The target is a response regulator transcription factor from Comamonadaceae, possibly just one domain of it: MRIQILRGCFRIAVIEGDSLMRELASRWLSDAGHEVVLLAERQRTPVPGLDLVMLDLANPGRASGRVEALRALHRAPVMVVSAHQRKAPRASPLLAGRIGAAAILPKPYTRDELLAAVASACGASGGAREH

The starting binder is a nanobody of 123 residues: QVQLVESGGGLVQPGGSLRLSCAASGFTFSKHGMTWVRQAPGKGPEWIATIFRNGRTNYDDSTKGRFTISRDNAKNTLYLQMTSLKPEDTALYYCAKSSGSIPIAGGFSYPYRGPGTQVTVSS

Structure prediction before any mutation:
Amino acid sequence: MRIQILRGCFRIAVIEGDSLMRELASRWLSDAGHEVVLLAERQRTPVPGLDLVMLDLANPGRASGRVEALRALHRAPVMVVSAHQRKAPRASPLLAGRIGAAAILPKPYTRDELLAAVASACGASGGAREH
Amino acid sequence: QVQLVESGGGLVQPGGSLRLSCAASGFTFSKHGMTWVRQAPGKGPEWIATIFRNGRTNYDDSTKGRFTISRDNAKNTLYLQMTSLKPEDTALYYCAKSSGSIPIAGGFSYPYRGPGTQVTVSS
């Protein structure tokens, strides 16, 4: 059996209204070594030290204001989770750019999809060295 | 059961230094991130720093550069080295297992935390 090399571990806020999805995402992220901070949807107090905010939105088309507000409040990139991207998952990077999100994760998602999206969103905040 | 016991607190003058320790038992220490939190009288808990199982660290801006979080997995012990202490650092300092934190507006709740050690910075 191959020992898996641990990649970066991050402090991640989760804004998810559904209690089952919130518990599942929290468990998967924690088991992978991340620190999970569960936030209420109307939280107005900045949370220090976040590497990522994971935001579940019913309507991502109106997300840009909410994404910008969360980025400014928590000084962290925002990953958006939305069922609206199921039909066209290849359009997710374009929509992410338009709303200012570091990534969009379509619902439903698997554990591996969640972990990959988190790694991408946190890696994007580190910037690229090459063109 | 998870047990965390802090030590090393005390009375220190402004500009002084302290090293806090947190002895952990009841879980596989090396597989979990660990966090320091402080709570001053009449205030909500303040996150100070986290050290992850891969050794990466993250700090609150207010203590960055003055406090250093570290861990010794062989001794199941978490540390906080504090320098350049100020009166506003006076608080109860406690360690927590990072997974399972439950934050609510303006604060954090860590269900797996120790009772804390008091740090008092006064002239």

The site centers on the target's strand residues F10, R11 and E35 to L38, bordered by helix residues D31 and A32 and by loops carrying R7 to C9 and Q43 to D51. The nanobody reaches it with CDR2, CDR3 and framework residue W47. Numbering is sequential along each chain, not an antibody scheme. Every structure here is modeled, and every binding verdict is a prediction drawn from it, not a measurement. Each mutant is built on the best design so far, called the parent.

The N54L+F108V mutant is set against the starting design, and its predicted binding is weaker. In the parent, N54 hydrogen-bonds to the backbone of target R7 and rests against C9, while binder F108 covers target V37, V47 and P48. Leucine's side chain cannot make that bond, and valine has much less reach than a phenyl ring. Either loss could matter, and the mutant has no reliable modeled placement.

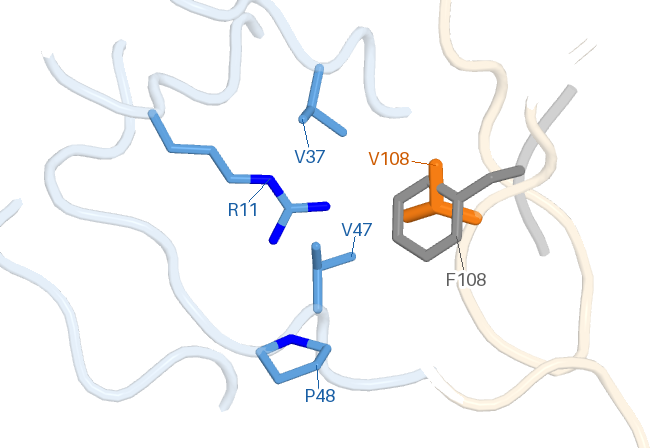
F108V is shown near target R11, V37, V47 and P48, with the old side chain gray, the new one orange and target residues blue. Here and below, any dashes link polar atoms that lie close in one sampled model; the text follows the consensus of the predictions, so the two can differ.

Predicted binding after N58P is better than the parent's. The asparagine hydrogen-bonds to the backbone of target G49, whereas proline makes no lasting contact. Elsewhere, binder F52 gains packing against target H34 and E35. Proline restricts the backbone, so it may help by settling CDR2 into a shape that seats F52 better. N58P is carried forward.

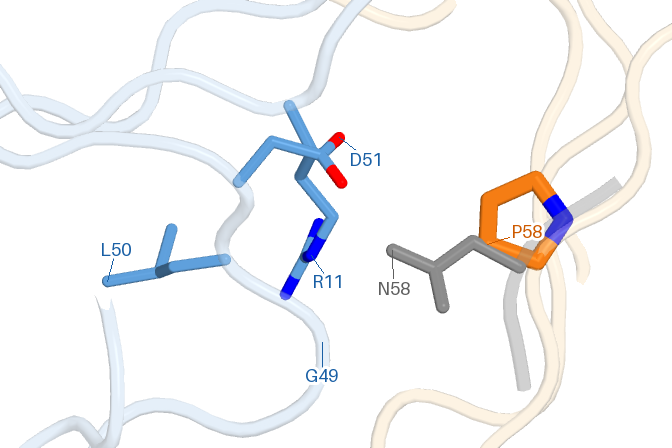
N58P is shown with target R11, G49, L50 and D51.

Introduced into this new parent, S101I is predicted to impair binding. Binder S101 pairs backbone to backbone with target V36 and L38, much as neighboring strands do. Isoleucine keeps the L38 bond and adds packing against target E35 and V37, but loses the V36 bond. The branched side chain probably disturbs a pairing worth more than the added contact.

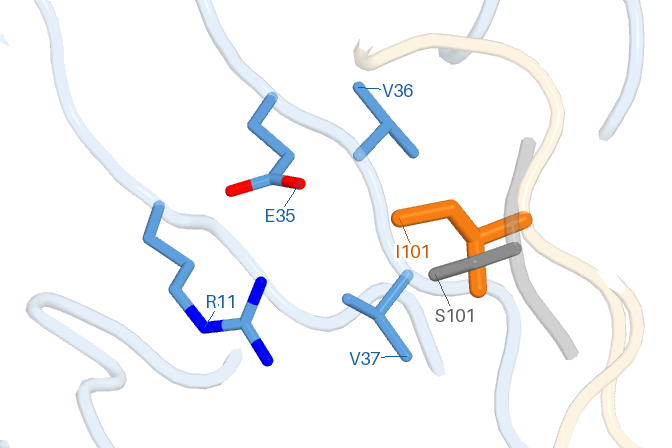
S101I is shown with target R11, E35, V36 and V37.

With R56N+I102V, interaction with the target is expected to be strongly disfavored. Binder R56 forms a salt bridge with target D51 and a hydrogen bond to the C9 backbone, while binder I102 only grazes target L38. The mutant cannot be placed with confidence. Losing arginine's charge and length looks the likelier cause, though the swaps are not tested separately.

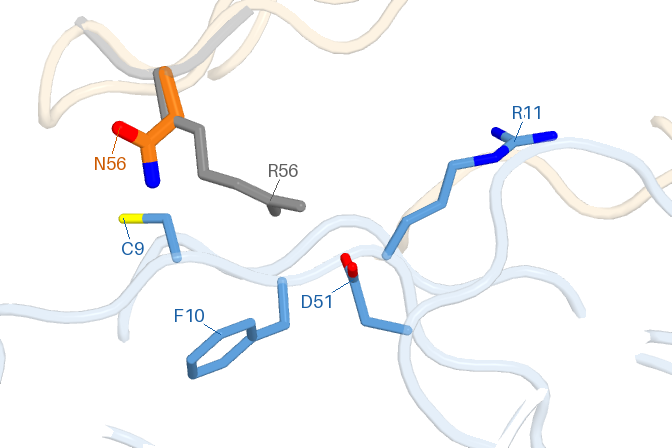
R56N is laid onto the parent's pose beside target C9, F10, R11 and D51.

The prediction for R53H+S101L is severely impaired binding. Binder R53 hydrogen-bonds to the backbone of target D31 and A32 and lies against G33, a reach that histidine would struggle to match. Leucine meanwhile adds bulk where binder S101 pairs with the target strand. No dependable pose emerges, and both swaps are plausible culprits.

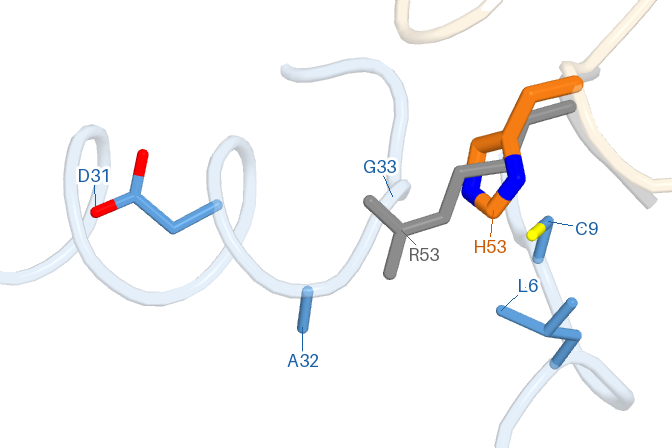
R53H is shown with target L6, C9, D31, A32 and G33.

Set against the parent, P103S comes out ahead in predicted binding. The proline sits against target L38 and L39, while serine holds no consistent contact. Binder S101 gains packing against target L38, but binder R53 loses target D31 and G33, and binder F108 loses target V37. These contacts do not explain the gain, though removing proline may relieve a constraint on CDR3. P103S joins N58P in the parent.

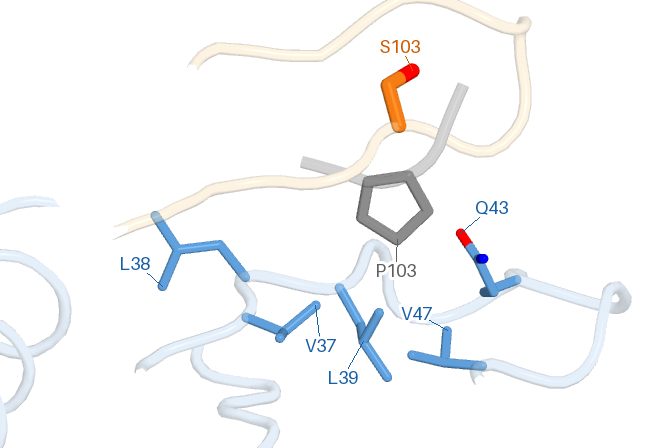
P103S is shown with target V37, L38, L39, Q43 and V47.

Modeled binding after R53H+S98N is far worse than the parent's. Here binder R53 still bonds to the backbone of target A32, and binder S98 fits against target E35. Histidine may fall short of the first, and asparagine may crowd the second, but the mutant's placement is uncertain. Both mutants containing R53H fare badly, which casts suspicion on that swap without isolating it.

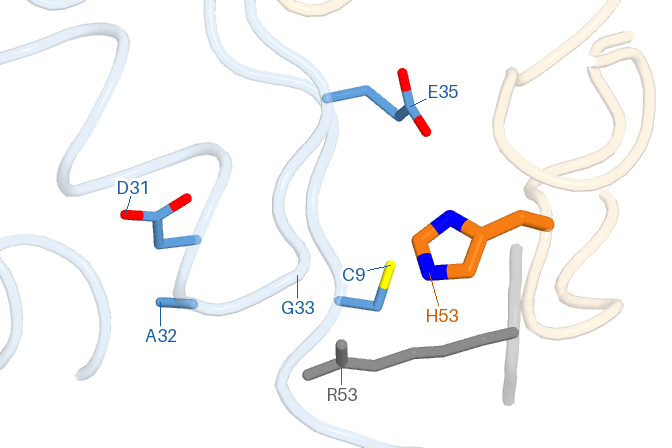
R53H is shown with target C9, D31, A32, G33 and E35.

Introducing Y110R is predicted to impair binding sharply. Binder Y110 only brushes target E35 in this parent, and an arginine near a glutamate might seem a natural salt bridge. Yet the mutant finds no convincing pose. So slight a contact cannot explain the loss; perhaps the aromatic ring supports the shape of CDR3.

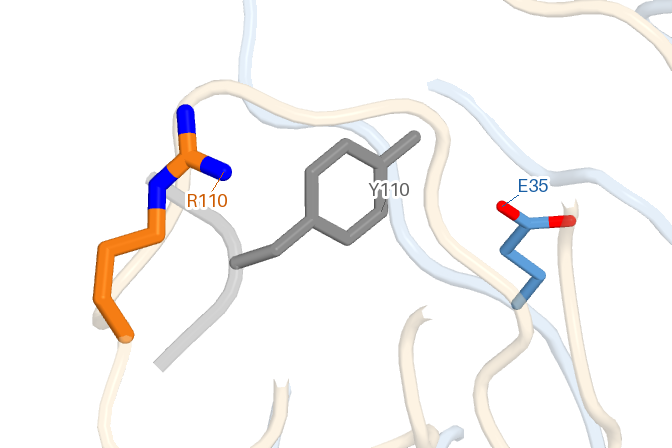
Y110R is laid onto the parent's pose beside target E35.

With S101K, the interaction is expected to be heavily disfavored. The parent's serine tucks against target L38, and the lysine mutant has no trustworthy placement. Together with the isoleucine and leucine mutants, this suggests that a position so close to the target strand suits a small side chain, with bulk unwelcome whether greasy or charged.

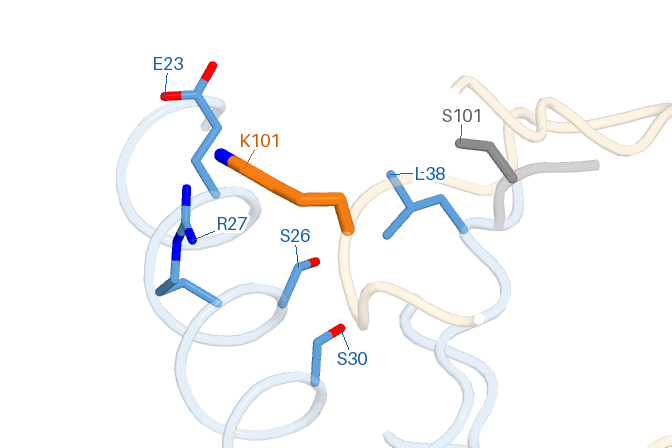
S101K is laid onto the parent's pose near target E23, S26, R27, S30 and L38.

The computed result for N54D+G100R is much weaker binding. Binder D54 gives up the asparagine's bond to the target R7 backbone, instead bonding to the C9 backbone and touching G8 and C9. Binder G100 scarcely meets target V36, whereas R100 presses against target R27 and S30, bringing positive charges together. The pose shifts, and binder S101 loses its packing against target L38. Repulsion and crowding are reasonable suspects, though N54D may contribute.

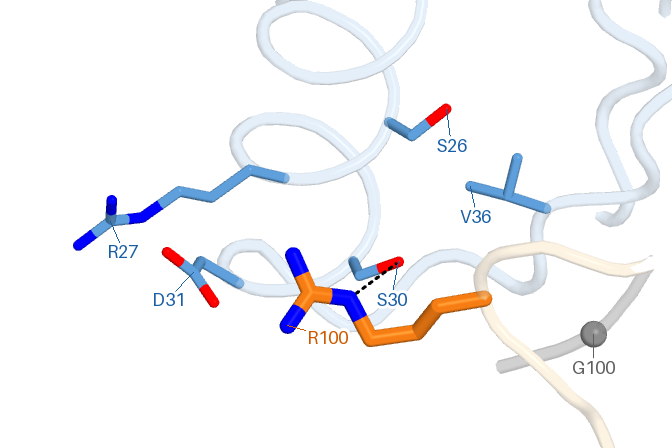
G100R is shown with target S26, R27, S30, D31 and V36.

The P58Y mutant is compared with the parent, and its predicted binding is far inferior. Binder P58 makes only glancing contact with target R11, and with tyrosine there the complex cannot be modeled reliably. As with N58P, the likely lesson is that this position matters through shape: tyrosine removes the backbone restraint and adds a large ring.

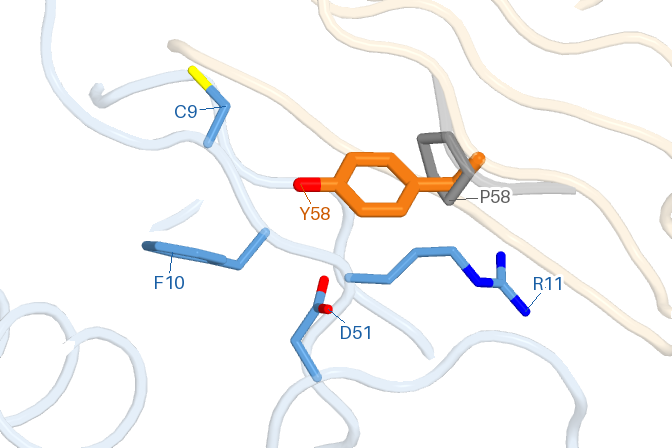
P58Y is laid onto the parent's pose near target C9, F10, R11 and D51.

Predicted binding after S103F+I104N is better than the parent's. Where serine has no stable contact, binder F103 lies against target L39, Q43, T45 and V47 and pairs its backbone with that of L38. Binder position 104 goes from packing against target Q43 to just skimming it. Binder R53 regains target D31 and G33, and binder S101 trades its packing against target L38 for a backbone bond to V36. An aromatic ring filling this partly hydrophobic patch is an appealing explanation, but the credit belongs to the pair. Both swaps are carried forward.

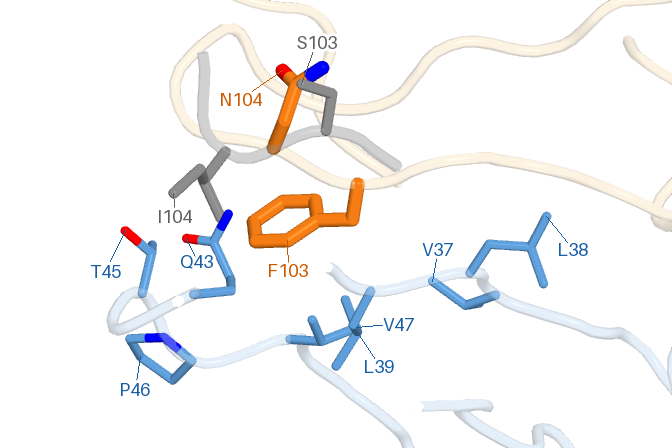
S103F+I104N is shown with target V37, L38, L39, Q43, T45, P46 and V47.

In this parent, P58H+I102E is predicted to damage binding badly. Histidine replaces the binder's proline at the fringe of target R11, and glutamate puts a charge where binder I102 now nestles against target L38. The mutant has no credible pose. Lost backbone restraint, a charge beside a hydrophobic side chain, or both could be responsible.

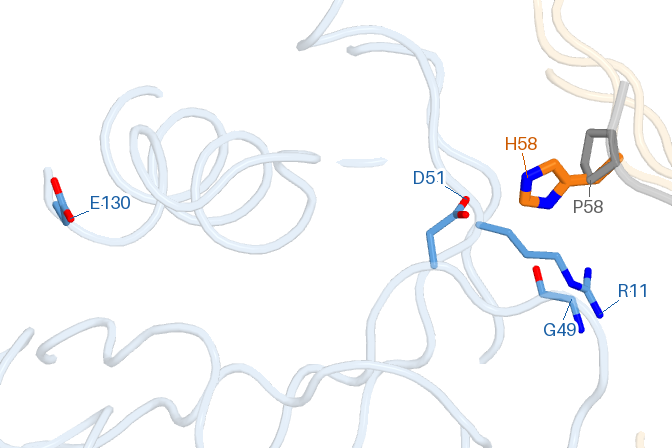
P58H is shown with target R11, G49, D51 and E130.

With Y59F, interaction with the target is expected to be essentially unaffected. Neither ring makes sustained contact with the target, so the tyrosine's hydroxyl appears to contribute little to the interface. The parent keeps Y59.

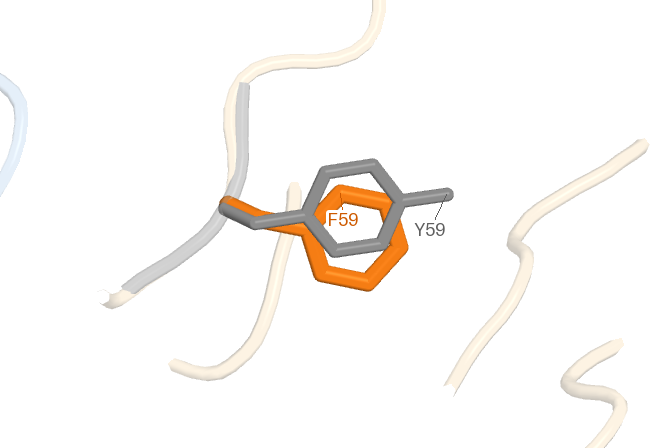
Y59F is shown with no target residue close enough to draw.

The prediction for S98G is impaired binding. Binder S98 fits against target E35, while glycine only brushes H34 and E35, and binder R53 loses its bond to the target D31 backbone. Even a small side chain seems useful here, perhaps both filling space and keeping the loop less flexible than glycine would. The parent keeps S98.

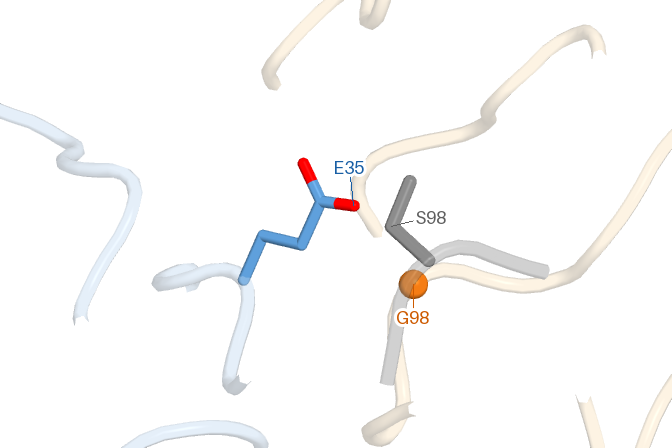
S98G is shown with target E35.

The best design overall is N58P+P103F+I104N relative to the start, and its predicted binding is far better, with a confidently modeled interface: QVQLVESGGGLVQPGGSLRLSCAASGFTFSKHGMTWVRQAPGKGPEWIATIFRNGRTPYDDSTKGRFTISRDNAKNTLYLQMTSLKPEDTALYYCAKSSGSIFNAGGFSYPYRGPGTQVTVSS

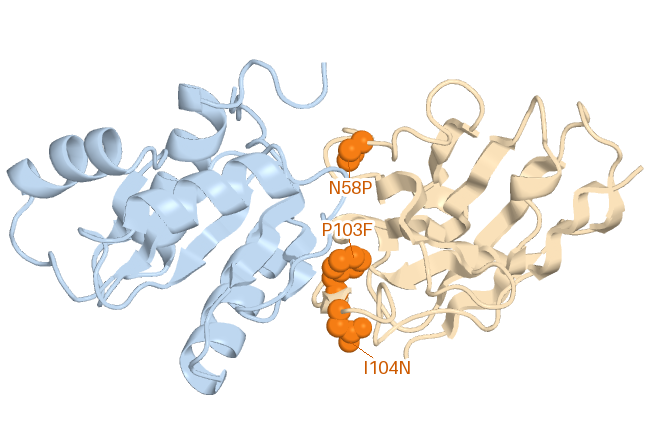
The whole final complex is shown with the target pale blue, the binder pale orange and the side chains that differ from the start as orange spheres.

For this target, the predictions favor a binder that combines aromatic packing with hydrogen bonds to exposed backbone. Binder W47 covers target R11, P48 and G49, binder F52 spans target C9 to R11 plus H34 and E35, and binder F108 covers target V37, V47 and P48. CDR2 supplies the polar anchors: T50 bonds to target E35, N54 to the target R7 backbone, and the long arginines R53 and R56 reach the target's D31 and A32 backbone and its D51 charge, respectively. Proline is preferred at binder position 58, apparently for shape.

In CDR3, the predictions favor serine at 98 and at 101, where the backbone pairs with target V36 and L38. They also favor keeping hydrophobic I102 against target L38, and placing phenylalanine at binder position 103, tested together with asparagine at 104. They argue against bulk at binder position 101, large rings at 58, glycine at 98 and arginine at 110. On the less certain evidence of paired swaps, they also discourage shortening the CDR2 arginines, shrinking binder F108, charging position 102 or putting a positive charge beside target R27.